The target was 4-diphosphocytidyl-2-C-methyl-D-erythritol kinase.

Target sequence: MQQLGRHHRAALSRPRDEVSGGAQGDPIALTIALPARAKLNLDLEVLGRTADGFHELRTTFQAIDLHDLLEIDRADETELTTSGLEISDHDNSVLKAHEALEQQMKRKLPARIHLHKRIPPGSGMGGASSDAAATLRALKTMFALEIDLRPVAEELGSDVPFFLKGGRARAQGRGEQLTQLTDEHVWFAIAWPGIELATGDVYRAWDEVKGEGPNHLRKAAEHVEPRLKEFAQRLGEGWRMTGSGSAFFKRTETPQQARESIGDLDVWTTVARAVAIW

Starting minibinder sequence: MSEDEIEFEGRIQVVSVFPDGEKVVLNPGKPGEPAPRNLKELRELLREEGLSEEKVNKIIELFRKALKEKRASIILEYLQEIVRILRDINQ

Modelled complex:
């Protein structure tokens, strides 16, 4: 049994809060803890750049069991705390999702939110987009909102709609045009060299260098960060970059094979399983 | 002891059910207070808050379903219904 939620019990010991404005608070509140799972791009093809500045792509998303943990309680005022891997607070996707949902619903949704980061940021595994989707889903439940989350998710980012359902999906457009695929029971070795890449920088490099192979952004990512070429050579055959990088993965049939593929690599590594829709 | 007296697993009961799927675990209770340890204590709390026996039974049954469910989306559906019942008592 994982111990993920137990490190945050102290945050729930606050004195009872009253609802501002004279509104009576709920007699019973729920703490919702929801995993925000990572994804891998099993393939990624960049089809071109449109005149309005977007890149059209075709990719297969696969959700995996590596996850951030999102905990949400009702509160008098919205606040966010984080733990685990450090991320930039300035553009936090949880707060953006919260604000977008408040704007759509035209009401306040005061919540105390804890985000436990385990998905490496800027790694091509979609941690921030997954956090946003989990926030939308948790808030919808916590406040019993009558809303279709897809338009809000699309506003937040092209990958966010995928994380509303997870599983395995074919994506087109900028990543938001989804077709759900049959789940597959597979494992992945994952390696991340500790280098964060900005997605925009990688797409700009693609404009110059283009790409080929299973991930059309691979050459562009190597252009932005030359160390990735040597890292990829170290990993060898069967490894693919996910998204705009810089994480790489190798598909295996068993977790043992995934661990064997990782071996003694001295970078961030994990073994992950494909996850069905949630 | 009855099924309702079996203690919940932990107070913030988020369990990453790996490889068994996801479990969205709740810490049901009043904000800022210790959570009930089992469904019997939860039932008593709901009664103390003035809920009718009919609403208490509905909420407890929804919690039972949620505690047995593996799919996060389905757990969230049960929890949303619980929130709706609780919202109706606040008017």
């Amino acid at each position: 049994m994982q111990q993920l939620g137990r490190h945050h019990r102290a945050a729930l010991s606050r004195p009872r809060d009253e609802v501002s404005g004279g509104a009576q608070g709920d007699p019973i509140a729920l703490t919702i803890a929801l995993p925000a799972r990572a994804k891998l791009n099993l393939d990624l093809e960049v089809l071109g750049r449109t005149a309005d500045g977007f890149h059209e792509l075709r990719t297969t998303f696969q959700a995996i069991d590596l996850h951030d943990l999102l905990e949400i309680d009702r509160a008098d005022e919205t606040e966010l705390t984080t733990s685990g891997l450090e991320i930039s607070d300035h553009d936090n996707s949880v707060l953006k999702a919260h604000e977008a949902l408040e704007q759509q619903m035209k009401r306040k949704l005061p919540a105390r939110i804890h985000l436990h980061k385990r998905i490496p940021p800027g790694s091509g595994m979609g941690g921030a987009s997954s956090d946003a989707a989990a926030t939308l889903r948790a808030l919808k439940t916590m406040f019993a909102l009558e809303i279709d989350l897809r338009p809000v998710a699309e506003e937040l980012g092209s990958d966010v709609p995928f994380f509303l359902k997870g599983g395995r999906a074919r994506a087109q457009g900028r990543g938001e045009q989804l077709t759900q695929l049959t789940d597959e029971h597979v494992w992945f070795a994952i390696a991340w060299p500790g280098i964060e890449l900005a997605t925009g920088d990688v797409y700009r490099a693609w404009d110059e260098v283009k790409g080929e192979g299973p991930n059309h952004l691979r050459k562009a990512a190597e252009h932005v960060e030359p160390r990735l070429k040597e890292f990829a050579q170290r990993l060898g055959e069967g490894w693919r970059m996910t998204g705009s990088g810089s994480a790489f993965f190798k598909r295996t049939e068993t977790p043992q094979q995934a661990r064997e593929s990782i071996g003694d690599l001295d970078v961030w590594t994990t073994v992950a399983r494909a996850v069905a829709i949630w | 002891m009855s099924e309702d007296e079996i203690e919940f697993e932990g107070r913030i009961q988020v369990v990453s059910v790996f490889p068994d799927g996801e479990k969205v675990v709740l810490n049901p209770g009043k904000p800022g207070e210790p959570a009930p340890r089992n469904l019997k204590e939860l039932r008593e709390l709901l009664r103390e808050e003035g809920l009718s026996e009919e609403k208490v039974n509905k909420i407890i049954e929804l919690f039972r379903k949620a505690l047995k469910e593996k799919r996060a989306s389905i757990i969230l559906e049960y929890l949303q219904e619980i929130v709706r019942i609780l919202r109706d008592i606040n008017q």

All structures and effects on binding were computed with a model rather than measured.

The first mutant carried Arg71→Tyr in a binder loop, where the arginine lay against target Ile277 and hydrogen-bonded to the backbone of Ile277 and Trp278. Modelling against the target placed it below the parent, here the starting design. No reliable binding mode emerged, possibly because tyrosine could not reproduce the arginine's hydrogen bonds.

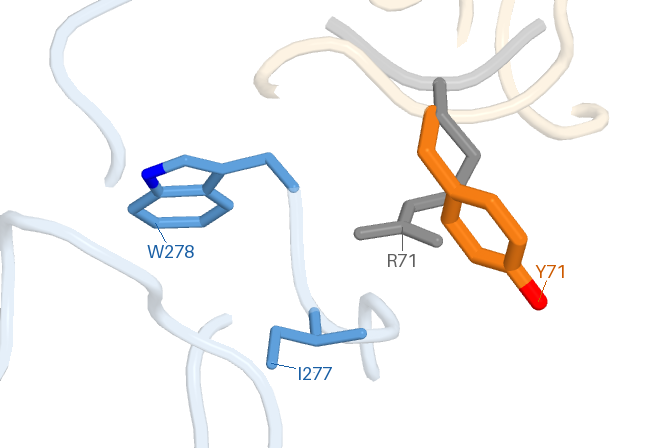
Arg71→Tyr near target Ile277 and Trp278, with the old side chain in gray, the new one in orange and target residues in blue. Throughout, dashed lines are the polar contacts of just the one model drawn; the text goes by what most predictions agree on, which may be fewer bonds.

Leu45→Trp replaced a leucine in the binder's first helix that touched target Ile28. Its predicted effect was to reduce binding. The mutant could not be placed with confidence, and the indole may have been too bulky for the space beside that isoleucine.

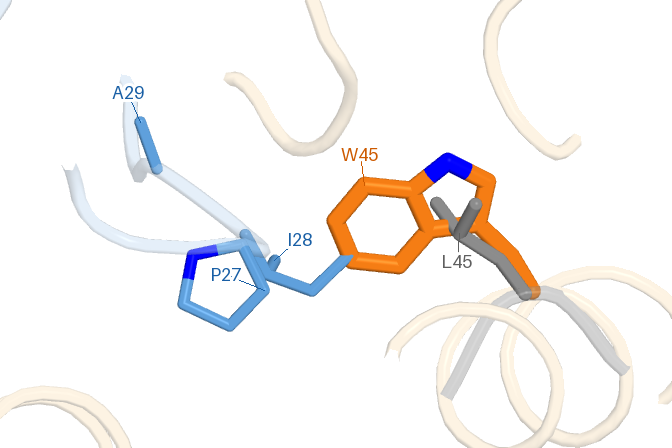
Leu45→Trp overlaid on the parent's pose, with target Pro27, Ile28 and Ala29.

Leu76→Ile altered a third-helix residue that rested against target Leu34, Arg137 and Thr141. With this edit, the predicted affinity fell sharply, and the binder's position became uncertain. Isoleucine is similarly hydrophobic but branches closer to the backbone, so the site probably depended on leucine's shape.

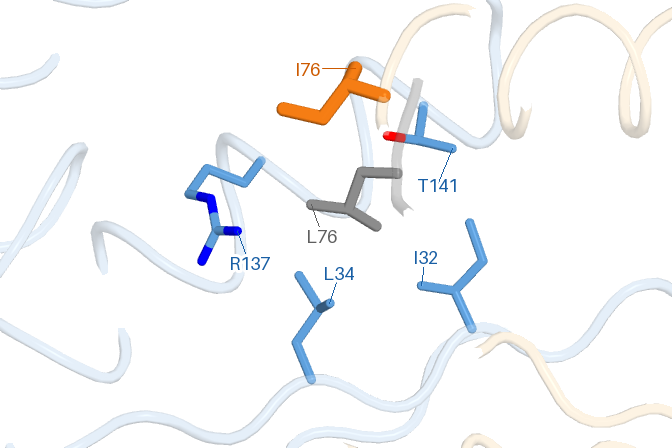
Leu76→Ile with target Ile32, Leu34, Arg137 and Thr141.

Gly29→Arg added a side chain to the binder strand, where glycine shared a backbone hydrogen bond with target Ala29. In terms of predicted binding, it was an improvement, and this mutant became the parent. The binder shifted, Arg29 only grazed target Pro27 and Ile28, and binder Ile89 lost contact with Pro27. These contacts did not explain the gain.

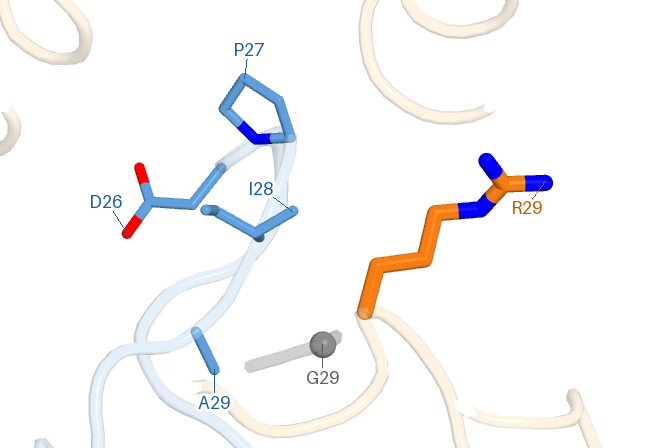
Gly29→Arg with target Asp26, Pro27, Ile28 and Ala29.

Ser73→Ile and Gln80→Trp were combined in the third helix. Ser73 had hydrogen-bonded to the backbone of target Trp278, while Gln80 had touched target Lys140, Thr141 and Ala144 and bonded to the Leu145 backbone. The binder carrying both was predicted to underperform the parent by a wide margin. In a shifted pose, both positions kept their partners, with Ile73 also reaching target Arg137 and Lys165, and Trp80 reaching Glu146. The larger side chains may have displaced the helix, but neither edit could be blamed alone.

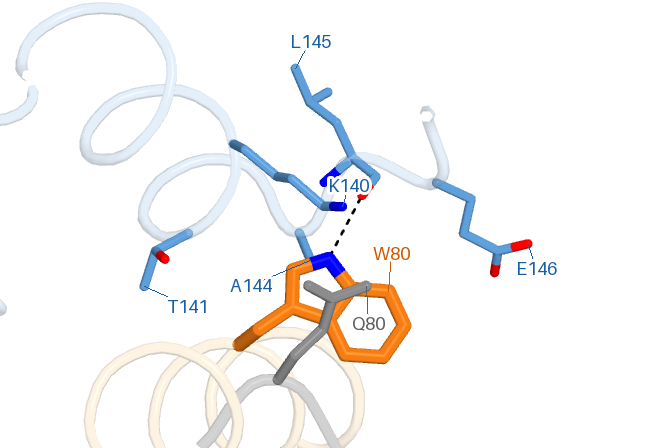
Gln80→Trp with target Lys140, Thr141, Ala144, Leu145 and Glu146.

Lys23→Tyr changed a binder loop residue that only brushed target Ala33. Computation ranked this mutant far below the parent and gave no dependable pose. So slight an original contact did not account for the size of the loss.

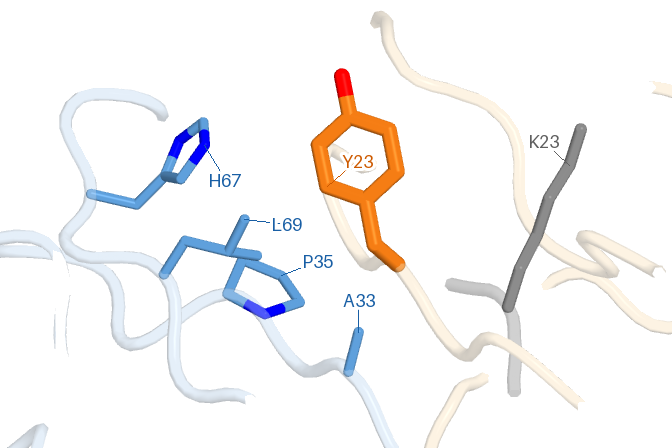
Lys23→Tyr overlaid on the parent's pose, with target Ala33, Pro35, His67 and Leu69.

Ala72→Gly removed a third-helix methyl group that sat against target Trp278. The edit essentially left predicted binding as it was and was not kept. The binder moved, and Gly72 made only glancing contact with target Arg137 and Trp278, suggesting that the methyl had contributed little.

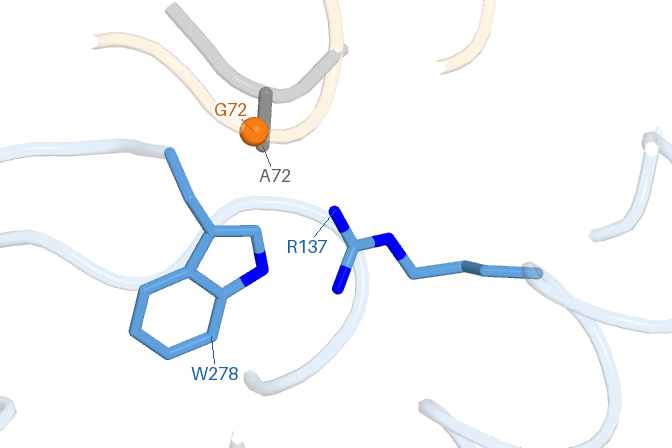
Ala72→Gly with target Arg137 and Trp278.

Pro28→Ile in the strand was paired with Arg87→Phe in the third helix. In the parent, Pro28 lightly touched target Ala29, and Arg87 had no stable partner. With these edits, the modelled affinity rose, and both were carried forward. Phe87 lay against target Arg74, while binder Ile28 skimmed target Ile28, Ala29 and Leu30. Binder Arg29 gained packing with target Ala29, a hydrogen bond to Thr31 and a salt bridge with Asp73, although binder Val83 and Leu86 lost their packing against target Ala144 and Ile28, respectively. An aromatic ring beside arginine and a better-seated strand could both have helped, but the edits were not tested separately.

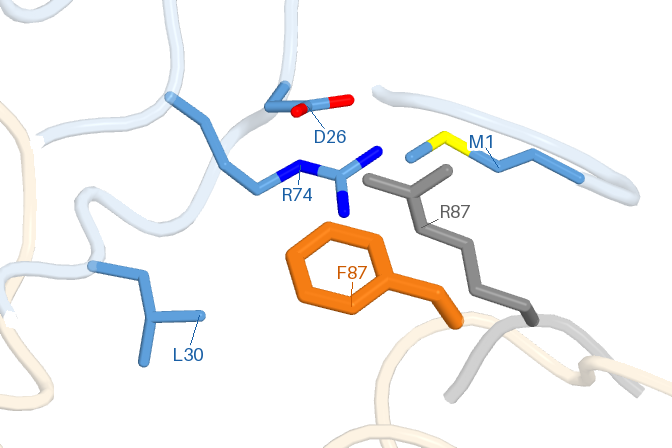
Arg87→Phe with target Met1, Asp26, Leu30 and Arg74.

Arg71→Tyr was then made in the new parent, where the arginine touched target Ile277 and hydrogen-bonded to the Trp278 backbone. For predicted binding, it was a step backward. The pose shifted, and Tyr71 retained the packing without the hydrogen bond, which suggested that packing alone was insufficient here.

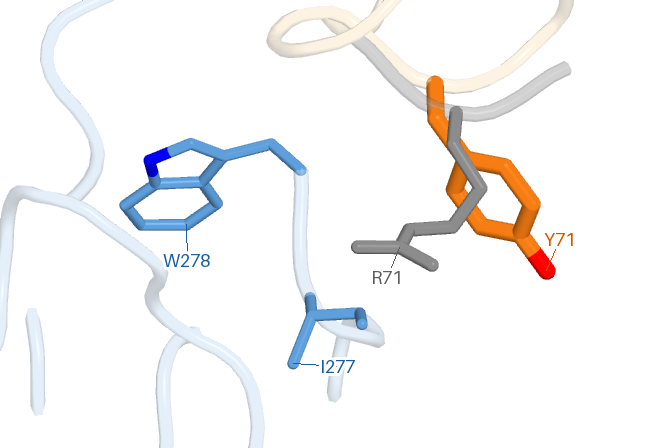
Arg71→Tyr with target Ile277 and Trp278.

Ile12→Pro changed a binder loop residue with no persistent target contact. The resulting mutant outperformed the parent in predicted binding and replaced it. Pro12 had no lasting contact either, so the interface offered no explanation. Proline restricts the backbone and may have steadied the loop.

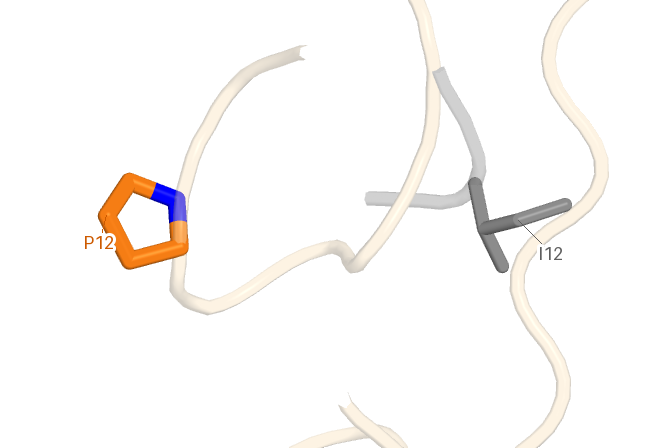
Ile12→Pro, with the earlier binder overlaid on the mutant's pose and no target residue near enough to draw.

Asn27→His altered a strand residue whose backbone hydrogen-bonded to that of target Thr31. Modelling put this mutant below the parent. His27 kept the bond and also leaned on Thr31, while binder Phe18 gained contact with target Trp278 and binder Leu76 lost its packing against target Thr141. That loss may have outweighed the additions.

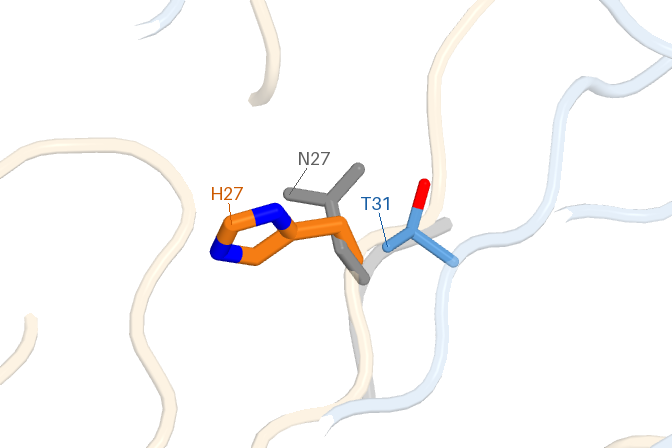
Asn27→His with target Thr31.

Ser73→Asn replaced the third-helix serine bonded to the backbone of target Trp278. The edit had essentially no effect on computed binding, and the parent was retained. Asn73 hydrogen-bonded to target Arg137 and the backbones of Leu164 and Trp278, and binder Arg71 gained contacts with target Ile277 and Trp278. The cost of removing water from these polar groups may have offset the extra bonds.

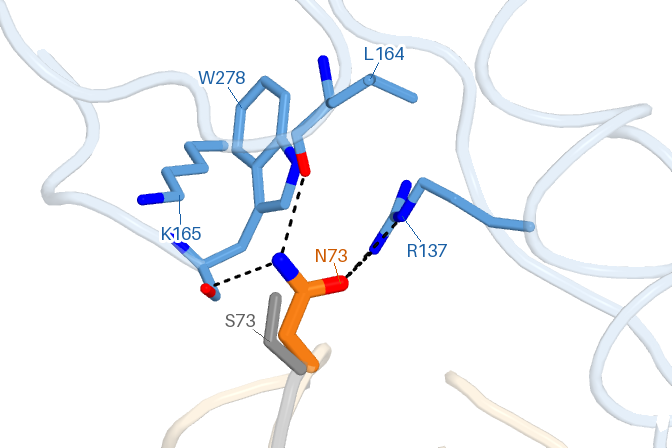
Ser73→Asn with target Arg137, Leu164, Lys165 and Trp278.

Lys30→Phe changed a binder loop residue in marginal contact with target Pro27. With this edit, the expected affinity fell. The binder shifted, and Phe30 settled against target Ile28 while binder Pro31 lost that contact, so the ring probably displaced a useful interaction.

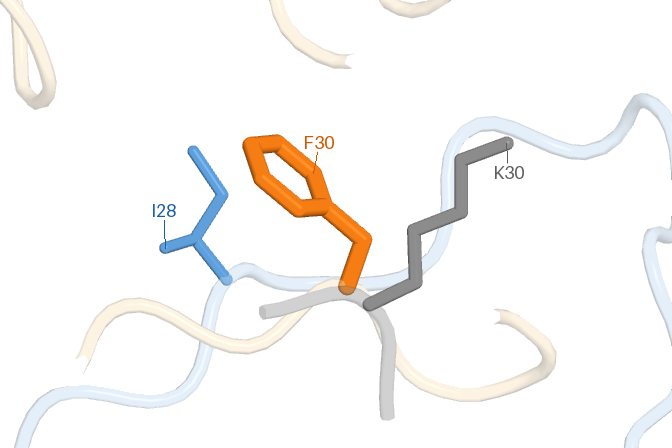
Lys30→Phe beside target Ile28, with the parent overlaid on the mutant's pose.

Val83→Asn altered a third-helix residue that lightly touched target Leu30, Thr141, Met142 and Ala144. In terms of modelled binding, it was a large step backward. Asn83 pressed against Leu30 and Met142 and bonded to the Thr141 backbone, but the pose changed. Binder Arg29 lost its packing with target Ala29 and its bond to Thr31, and binder Pro31 left target Pro27. A polar amide probably suited this largely hydrophobic patch poorly.

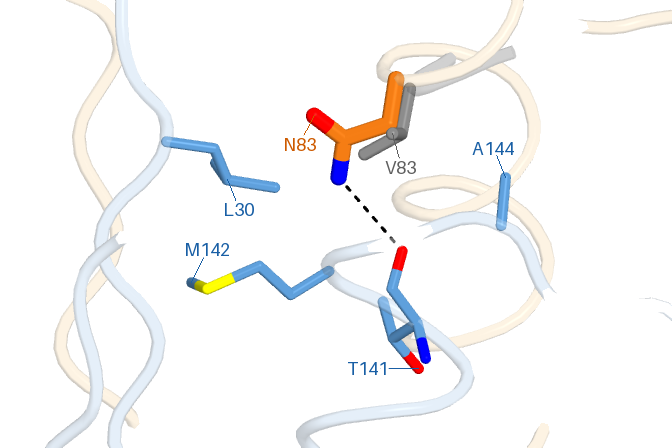
Val83→Asn with target Leu30, Thr141, Met142 and Ala144.

Leu26→Glu in the strand was combined with Gln91→Arg at the binder's C-terminus. Leu26 had nestled against target Leu30 and Ile32, whereas Gln91 had only grazed target Glu146. The double mutant was predicted to bind far less well than the parent and had no well-defined pose. A charge placed against two hydrophobic side chains was the likelier cause, although neither edit was isolated.

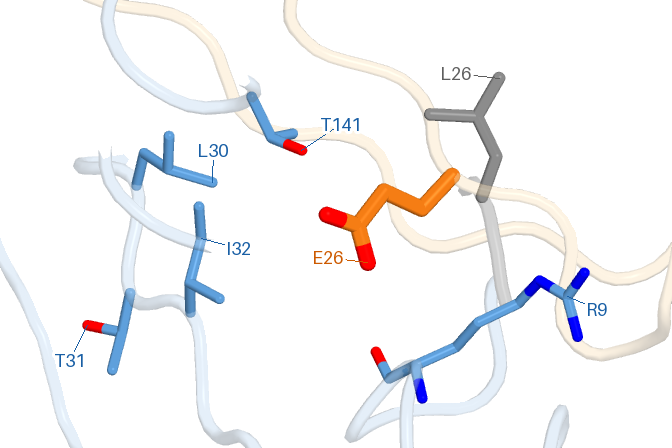
Leu26→Glu with target Arg9, Leu30, Thr31, Ile32 and Thr141.

Glu49→Arg reversed the charge of a first-helix residue lying against target Ile28. The calculation placed it level with the parent, and it was not adopted. In a shifted pose, Arg49 kept that contact and hydrogen-bonded to the backbones of target Gly25 and Asp26. It also approached target Arg14, whose like charge may have cancelled any benefit.

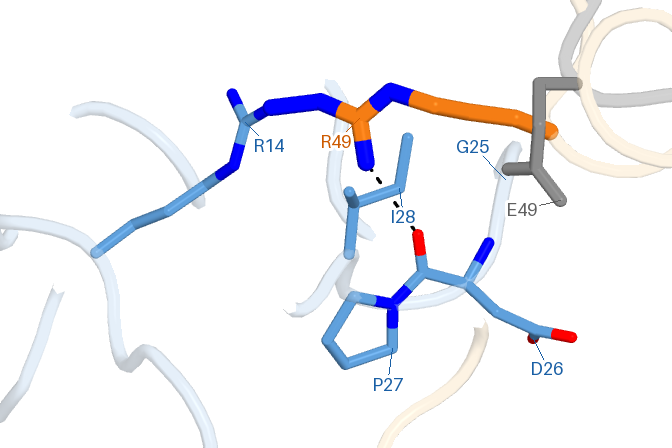
Glu49→Arg with target Arg14, Gly25, Asp26, Pro27 and Ile28.

The best design overall carried Ile12→Pro, Pro28→Ile, Gly29→Arg and Arg87→Phe. It was predicted to bind far better than the starting design, with a confidently modelled interface.

Final sequence: MSEDEIEFEGRPQVVSVFPDGEKVVLNIRKPGEPAPRNLKELRELLREEGLSEEKVNKIIELFRKALKEKRASIILEYLQEIVRILFDINQ

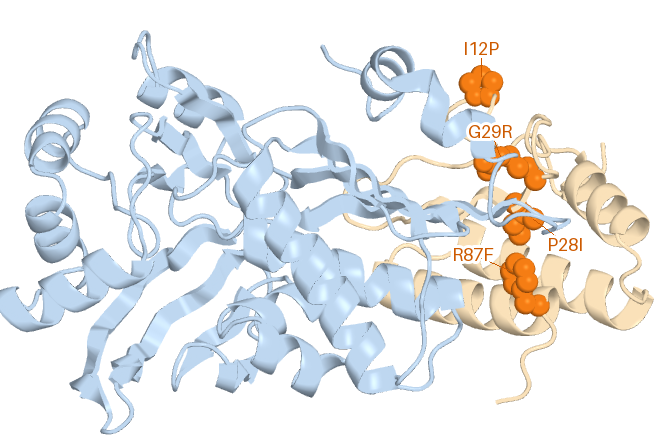
The final complex, with the target in pale blue, the binder in pale orange and side chains that differ from the start as orange spheres.

The predictions favored a binder strand paired with a target strand, through backbone hydrogen bonds from binder Val25, Asn27 and Arg29 to target Ala33, Thr31 and Ala29. Alongside it, hydrophobic binder Leu26 covered target Leu30 and Ile32, and binder Pro31 covered target Pro27 and Ile28. Arginine was preferred to glycine at binder position 29, as was proline to isoleucine at 12, away from the interface. Binder Ile28 and Phe87 were favored as a pair.

In and near the binder's third helix, the predictions favored leucine at 76 against target Arg137 and Thr141, nonpolar valine at 83, and hydrogen-bond donors facing the target Trp278 backbone: arginine at 71 and serine or asparagine at 73. Binder Gln80 bonded to the target Leu145 backbone, and binder Arg84, which was never varied, formed a salt bridge with target Glu146. The predictions disfavored the aromatic replacements tried at binder positions 23, 27, 30, 45 and 71, isoleucine at 76, asparagine at 83, and the pairs Ile73 with Trp80 and Glu26 with Arg91. Added contacts alone were a poor guide to predicted binding, especially when existing ones were lost.